# Mutations in a minibinder against a streptococcal DJ-1/PfpI domain-containing protein

The binder covered a largely hydrophobic surface made of helix, strands and adjoining loops on its target, a DJ-1/PfpI domain-containing protein from Streptococcus. All structures and outcomes described here were computed, and none came from a binding measurement.

Target sequence, possibly one domain of the protein: MKKVLCIIYPNFSLYEITTLTSTLALSFDITIDYVASENSIVVSEDGLSCQPTKTLNQIRIEDYSCVILPGMVNIGPALQDEKLISFLRSLNEQDILIAAISSSGKFQSKSCPAR

Starting binder, 87 residues: DDDVLDLEVDFTGASADDPIFLALLQGLSRQLKALVDDDADVDVVRVTIRVQSEEQKELVKSVLEQQGADVEDLDDTSVRVTVRRAN

Predicted starting complex, target first:
């Protein structure tokens, strides 16, 4: 069975995906790679330090059946990551399942980017 | 509305025959329930799920309705799933 790709980025919402990822890993024995744009510690919105298992440059998309995109309180920094955005655009040209979890406007209005 | 958490999930990248699809539905079902059960400020989680076929839609409906979600059709390629806090 192919693996699952979980993209992580600064302040990603771990809470919104952990039950999904634990079900995939523990109930279905699916390998999950946690992938970031750079090889550095990513801190979740609730403060957990996450070492990515690979970077975007180190993966082959054909090794994966699904991509999980966690939500976040403030999406602005992720939208500024050109490597990540370029990767996400390339996914639209692939026959791959994307589980994108996005927060409602309620969360966005409460977490409006610092200006 | 302060009580509703809105989410979106897009399954259009895979066929209904892909074994990952069932795993994702089971995981999503558990995740949605956890969001309502564990966050006292969230009474309702509402998810728009995009699918590529009637076969995927019917599988989504059968799995999620069995878990107690309210599933309504939005169009031929999407459904809205609502999970409420149990009283």
């Amino acid at each position: 069975m192919k693996k699952v790709l979980c993209i992580i980025y600064p302040n990603f919402s771990l809470y919104e995906i952990t039950t999904l990822t634990s079900t995939l890993a523990l109930s279905f024995d699916i390998t999950i790679d946690y992938v970031a744009s750079e090889n550095s510690i990513v801190v979740s919105e609730d403060g957990l330090s996450c070492q990515p298992t690979k970077t975007l440059n180190q993966i082959r998309i054909e090794d994966y059946s699904c991509v999980i995109l966690p939500g976040m309180v403030n999406i602005g920094p992720a939208l500024q990551d050109e490597k990540l955005i370029s990767f996400l655009r390339s996914l639209n040209e692939q026959d791959i399942l994307i589980a994108a979890i996005s927060s409602s406007g309620k969360f966005q209005s409460k977490s409006c980017p610092a200006r | 509305d302060d009580d509703v958490l809105d989410l979106e999930v897009d399954f259009t990248g895979a066929s209904a025959d892909d074994p990952i699809f069932l795993a994702l539905l089971q995981g999503l079902s558990r995740q949605l329930k956890a969001l309502v059960d564990d966050d006292a400020d969230v009474d309702v989680v509402r998810v728009t799920i995009r699918v590529q076929s009637e076969e995927q839609k019917e599988l989504v409906k059968s799995v999620l309705e069995q878990q107690g979600a309210d599933v309504e059709d939005l169009d031929d390629t999407s459904v809205r799933v609502t999970v409420r806090r149990a009283n």

In the binder's first strand, L5, L7 and F11 lay against target F107, I101 and L97, respectively. In its first helix, L24 met target L24, C66 and L97, while Q31 hydrogen-bonded to the backbone of target Y15, T18, T19 and L20.

## G13S+I20A+F21P+R30T

Binder loop residue G13 grazed target D95, I96 and L97. In the helix, I20 touched target S65, F21 had no steady partner, and R30 met target T23 and hydrogen-bonded to S27. Predicted affinity fell sharply, and the starting design was retained. The mutant could not be placed reliably on the target. Proline may have disrupted the helix, but its effect was not isolated.

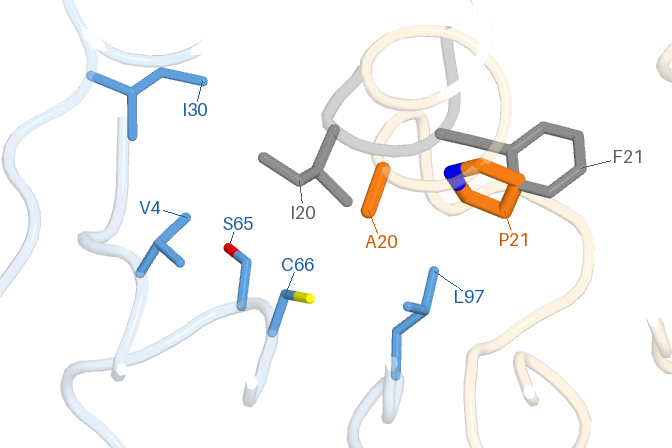
I20A and F21P, laid onto the starting pose near target V4, I30, S65, C66 and L97, with old side chains gray, new ones orange and target residues blue. Only one of the repeated predictions is pictured each time, with dashes for its possible hydrogen bonds; the description keeps to bonds found in a majority of the models.

## D2E

D2, in the binder's N-terminal loop, made no lasting target contact. Predicted affinity was essentially unchanged, and the mutation was dropped. The longer glutamate also found no partner, which probably explains the result.

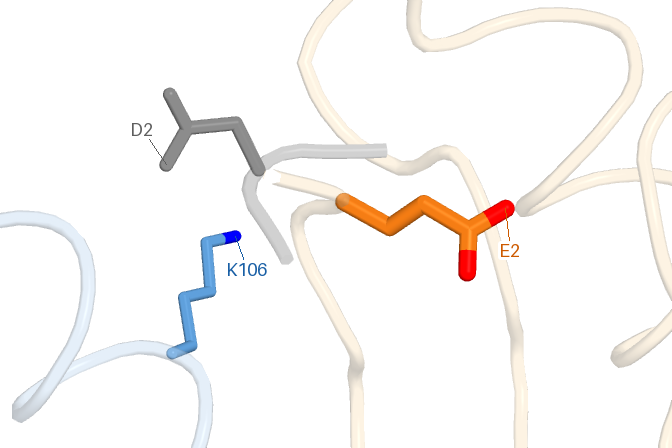
D2E with target K106.

## L7M

L7, in the binder's first strand, rested on target I101. The mutant was predicted to bind much more tightly and became the best design so far. M7 lay against target S103, and binder V9 took over I101. Binder E8 and D10 gained backbone hydrogen bonds to target S102 and A100, although L35 lost target E16. The flexible, unbranched methionine may have let the two strands pair more fully.

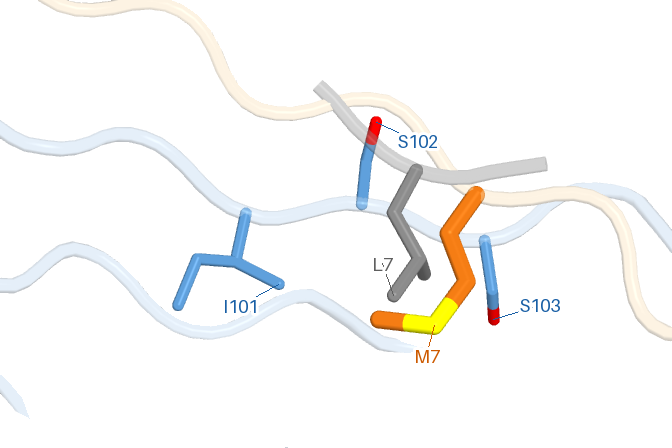
L7M beside target I101, S102 and S103.

## L5V+D10A+F11Y+D39S

Binder L5 brushed target S103 and G105, D10 paired with the backbone of target A100, F11 covered target L97 and A99, and loop residue D39 grazed target F107. Predicted affinity was much lower, and the mutant was discarded. V5 met target K106, A10 kept the backbone bond, and S39 had no steady contact. Y11 retained only target A99, and binder L24 lost target I68. A tyrosine hydroxyl may suit this nonpolar patch poorly, though the other mutations could share the blame.

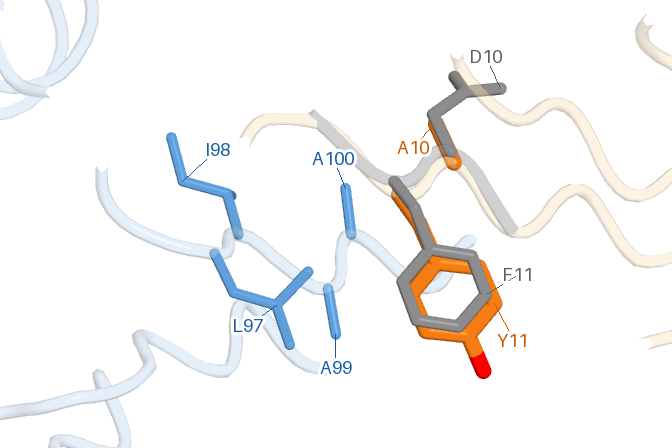
F11Y and D10A along target L97, I98, A99 and A100.

## G13N

Binder G13, just past the first strand, lightly touched target I96 and L97. This mutant underperformed badly in silico and was set aside. N13 hydrogen-bonded to the backbone of target D95 and L97 and contacted D95 and I96, while binder I20 gained target V4 and I30. However, binder T12 lost its backbone pairing with target I98, L24 lost target I68, and Q31 lost its bond to target I17. In this setting, the new loop contacts seemed to come at the expense of more valuable ones.

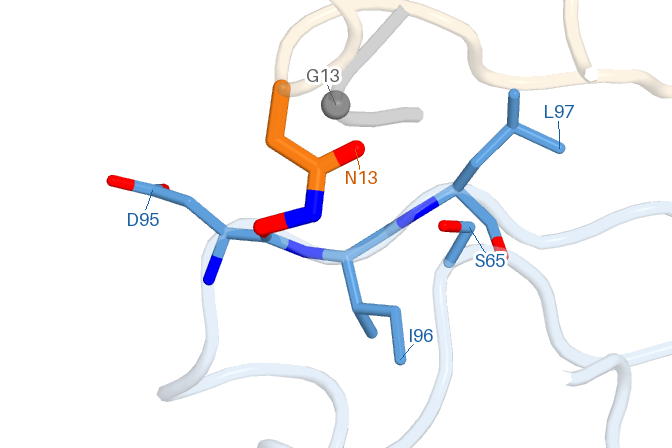
G13N near target S65, D95, I96 and L97.

## D10H+Q26F+L28I+L35S

Binder D10 paired with target A100, and in the helix Q26 touched target F28, L28 grazed target L20, and L35 lay on target Y15. Predicted affinity hardly moved, so none of the mutations was kept. H10 preserved the pairing, F26 added target T23, I28 settled on L20, and S35 let go of Y15. Binder D2 and V4 gained backbone bonds to target S109 and F107, while R30 and Q31 lost bonds to target S27 and I17. Gains and losses may have cancelled.

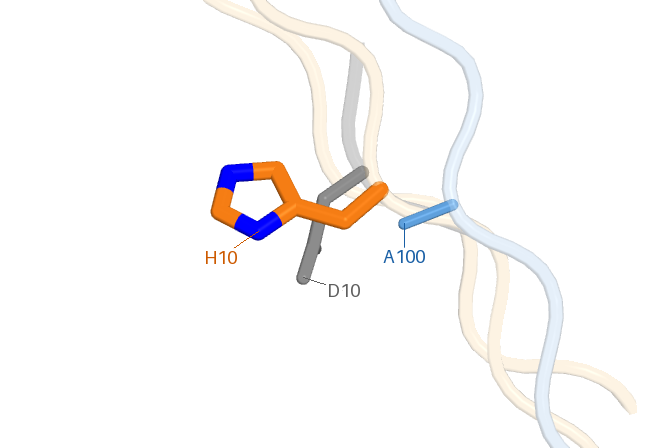
D10H opposite target A100.

## D6E+L28I+L35S

Binder D6 shared a backbone hydrogen bond with target S104, while L28 skimmed target L20 and L35 contacted target Y15. The mutant performed on a par with the best design so far in silico and was not adopted. E6 added backbone bonds to target S103 and G105 and contact with F107, and binder D2 and V4 again paired with the target. I28 pressed on target L20, but S35 scarcely reached Y15 and Q31 lost its bond to target I17. These losses may have offset the extra pairing.

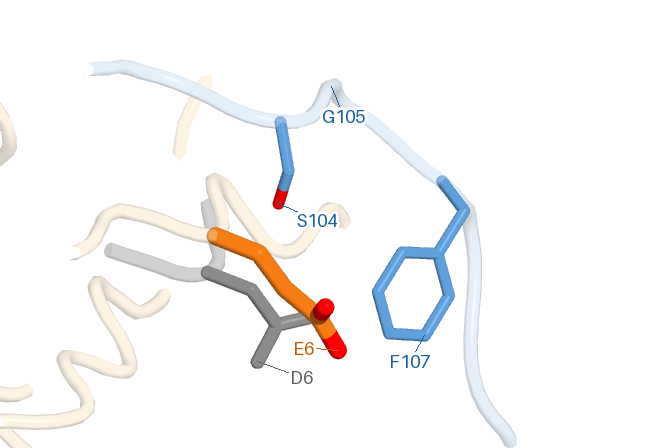
D6E beside target S104, G105 and F107.

## L5I+F21M+G27N

Binder L5 lightly touched target S103 and G105, F21 now rested on target L97, and G27 grazed target L20 and T23. The mutant was predicted to bind far more weakly and was rejected. No dependable pose emerged, so contacts could not explain the loss. One possibility is that asparagine crowded a spot where glycine had let the binder and target helices approach closely.

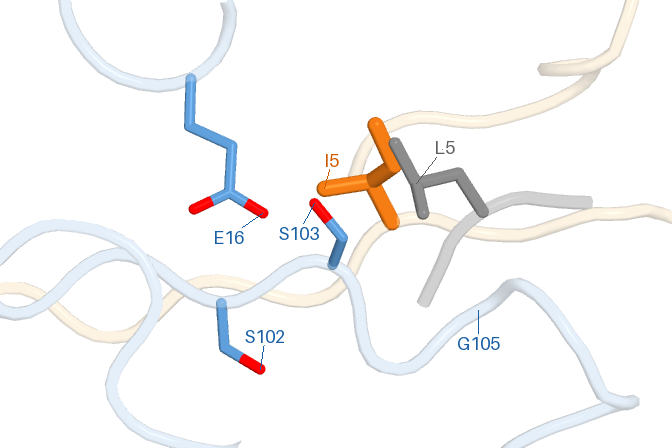
L5I near target E16, S102, S103 and G105.

## T12K+G13N+D39M

Binder T12 paired with the backbone of target I98, G13 brushed target I96 and L97, and D39 brushed target F107. Predicted affinity rose, and all three mutations were carried forward. K12 kept the pairing and also leaned on I98. N13 contacted target D95 and I96 and bonded to the backbone of Q94 and I96. M39 reached target Y15 and F107, aromatic partners better suited to methionine than to aspartate, and binder I20 gained target I30.

G13N alone had been strongly unfavorable, but here it took different backbone partners and the I98 pairing survived. Its companions may have accommodated it or outweighed its cost.

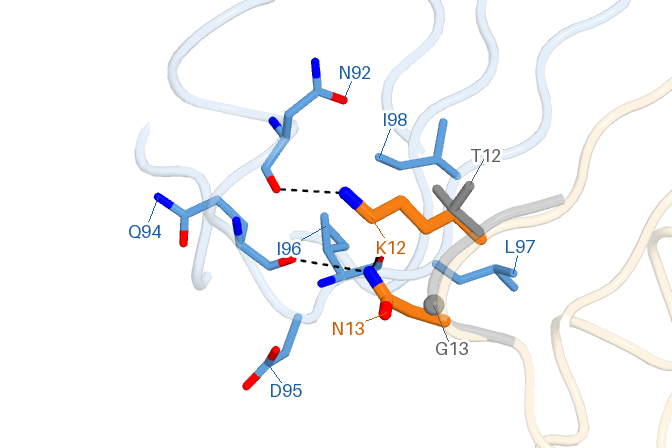
T12K and G13N beside target N92, Q94, D95, I96, L97 and I98.

## D37A

D37, in the binder's first helix, had no persistent target contact. The mutation was expected neither to help nor to hurt, and it was left out. A37 was equally unengaged, suggesting that this charge mattered little to the interface.

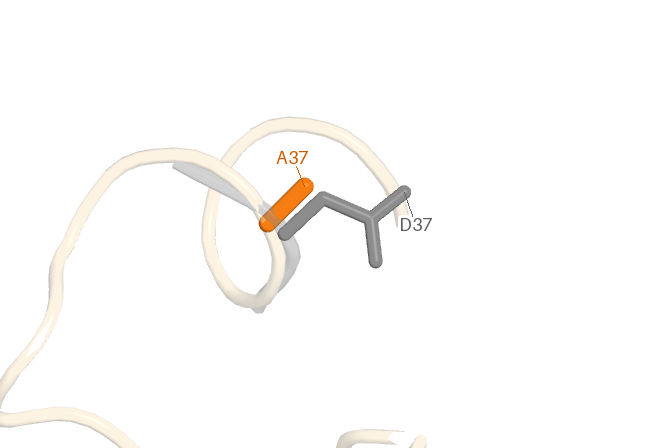
D37A, with no target residue close enough to draw.

## E8N

Binder E8 paired with target S102 through the backbone. Predicted affinity stayed level, and glutamate was retained. N8 made the same bond, although binder F21 lost target L97. The position was probably tolerant because its bond did not involve the side chain.

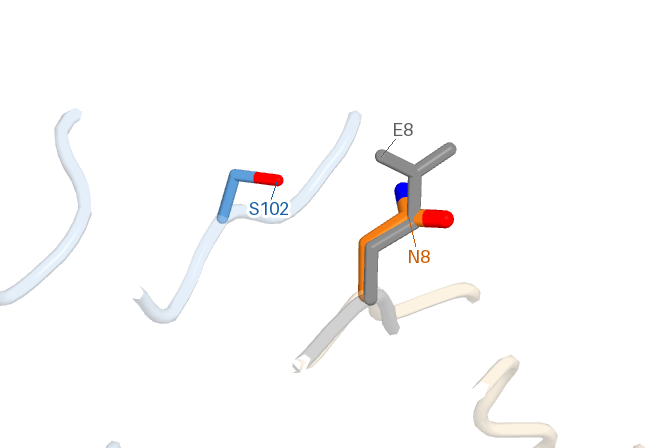
E8N opposite target S102.

## D6N+D10T+I20M+Q26M

Binder D6 and D10 paired with target S104 and A100, I20 touched target I30, S65 and L97, and Q26 lay on target F28. The mutant outperformed the best design so far in silico and replaced it. N6, T10 and M26 kept their predecessors' contacts. M20 did too, and added target M1, V4 and C66, while binder F21 lost target L97. The longer methionine plausibly filled this mostly hydrophobic patch better, but removing two negative charges or adding a strand-favoring threonine could also have contributed.

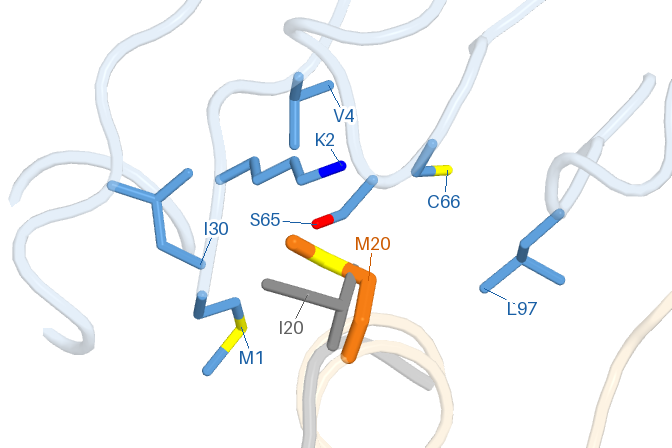
I20M among target M1, K2, V4, I30, S65, C66 and L97.

## V4I

V4, early in the binder's first strand, grazed target K106 and Q108. There was no appreciable change in predicted affinity, and valine stayed. I4 added only a glancing contact with target F107, apparently too slight to matter.

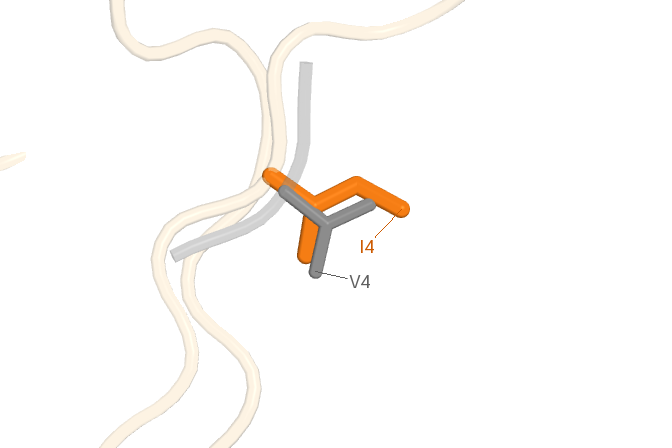
V4I, with no target residue near enough to be shown.

## D1Y+M7N+F11W+R30Q

Binder D1 brushed target K110, M7 lay against target E16 and S103, F11 covered target A99, and R30 met target T23 and bonded to S27. Predicted affinity fell, and the mutant was discarded. Y1 rested on K110, W11 added target L97, and the binder's N-terminal segment gained contacts with target F107 and S109. However, N7 and Q30 made only faint contacts, and the S27 bond disappeared. Shortening these two side chains may have cost more than the other changes supplied.

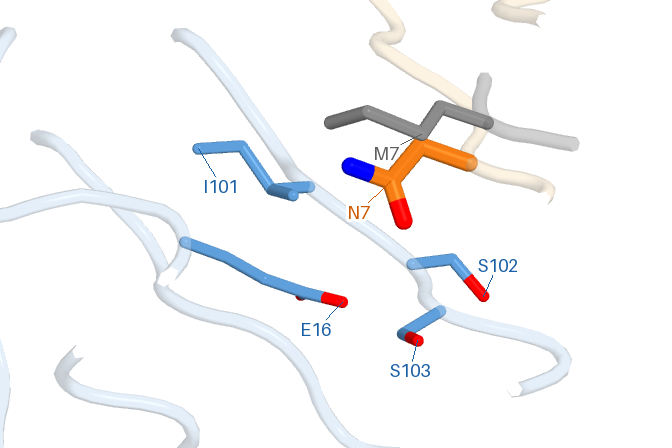
M7N near target E16, I101, S102 and S103.

## L24V

Binder helix residue L24 sat against target L24, C66 and L97. The mutant was predicted to bind about as tightly as the best design so far and was not kept. The smaller V24 reached only target L24, but binder F21 regained target L97, perhaps compensating.

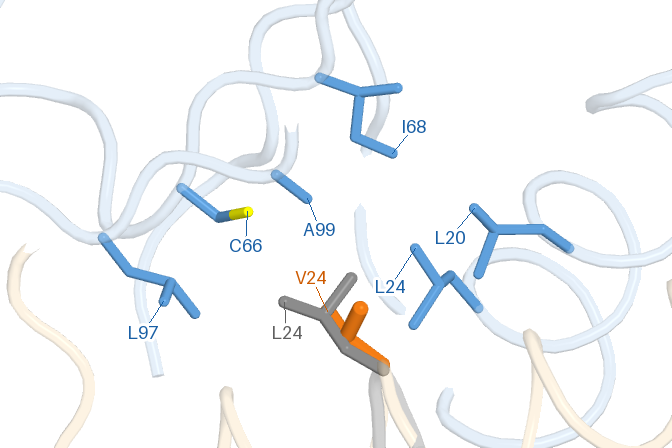
L24V facing target L20, L24, C66, I68, L97 and A99.

## E8N+L24V+L35M

Binder E8 paired with target S102, L24 contacted target L24, C66 and L97, and L35 touched target Y15. Predicted affinity was again similar, and the best design so far stood. N8 held the pairing, V24 kept only target L24, and binder F21 returned to target L97. M35 added target E16, while Q31 lost its bond to target I17. These small exchanges appeared to balance.

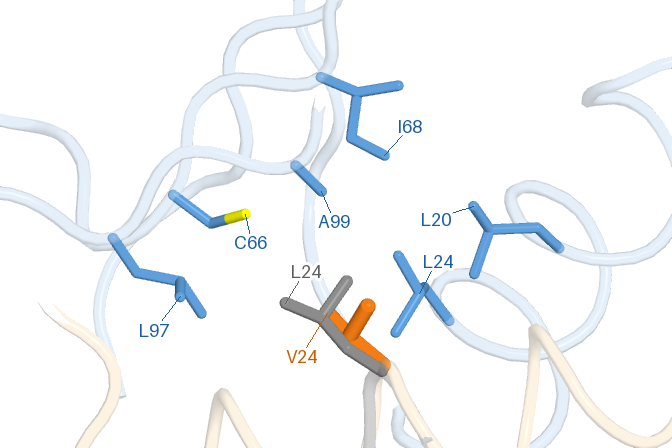
L24V in the triple mutant, with target L20, L24, C66, I68, L97 and A99.

## D3V

D3, at the start of the binder's first strand, lay against target Q108. The mutation was neutral in silico and was not retained. V3 only skimmed target F107 and Q108, suggesting that the original contact contributed little.

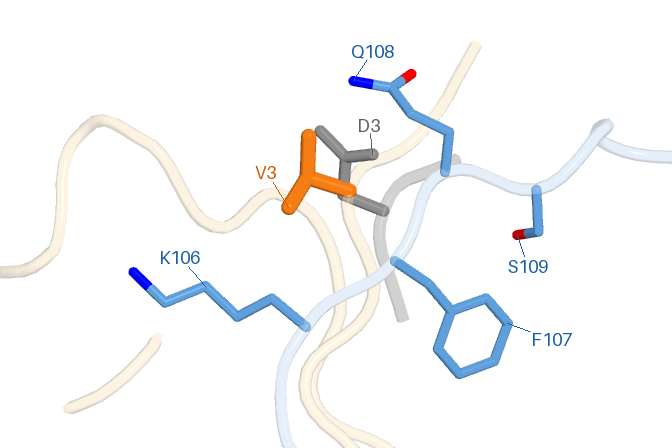
D3V near target K106, F107, Q108 and S109.

## V4I+D41E+E54K

Binder V4 grazed target K106 and Q108, loop residue D41 rested on target F107, and E54 in the second helix had no steady partner. Predicted affinity held about constant, and the mutations were dropped. I4 and E41 touched the target only lightly, and K54 stayed unengaged. All three positions seemed peripheral.

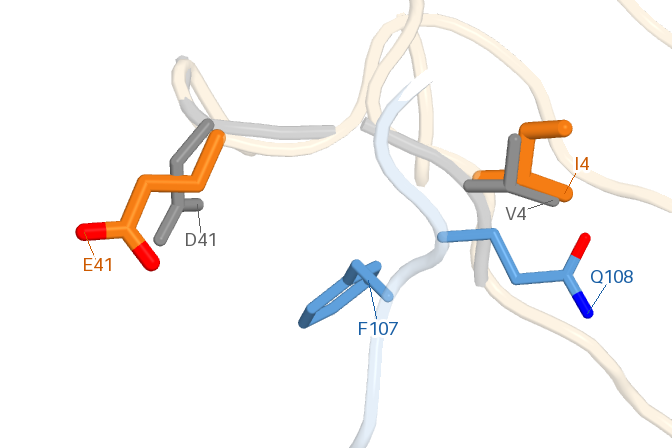
V4I and D41E with target F107 and Q108.

## The final design and what the target favors

The best design overall carried D6N+L7M+D10T+T12K+G13N+I20M+Q26M+D39M. Its predicted affinity was far higher than that of the starting binder, and its interface was modelled with confidence.

Final binder: DDDVLNMEVTFKNASADDPMFLALLMGLSRQLKALVDDMADVDVVRVTIRVQSEEQKELVKSVLEQQGADVEDLDDTSVRVTVRRAN

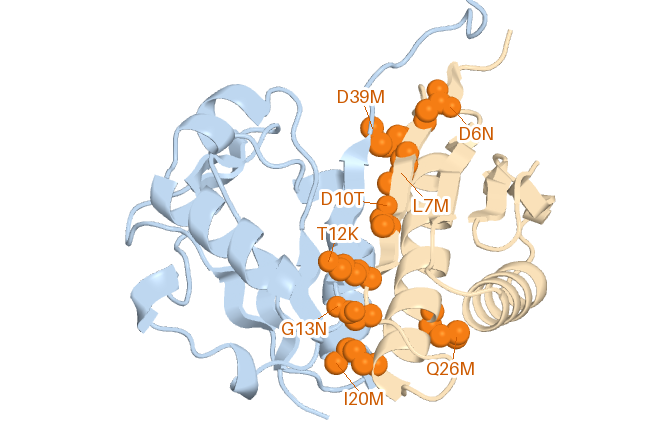
The final complex, with the target pale blue, the binder pale orange and the side chains that differ from the start as orange spheres.

The predictions favored a binder strand whose positions 6, 8, 10 and 12 paired with the backbone of target S104, S102, A100 and I98. These positions accepted different side chains, while the hydrophobic M7, V9 and F11 between them lay on target S103, I101 and A99. Methionine at position 7 was the only gain traced to a single mutation.

In the binder's helix, the favored arrangement had a long hydrophobic side chain at position 20 near target V4, I30 and C66, and leucine or valine at position 24. It also had R30 bonded to target S27, and Q31 bonded to the backbone of the target helix. Methionine at binder position 39, beside target Y15, belonged to a favorable combination, and N13 was favored only together with K12 and M39.

The predictions argued against G13N alone and, less specifically, against combinations that put proline in the helix, replaced G27 with asparagine, placed tyrosine at position 11, or shortened M7 and R30. Extra contacts at the binder's N terminus brought no evident predicted benefit, and new contacts elsewhere were most promising when the central strand pairing stayed intact.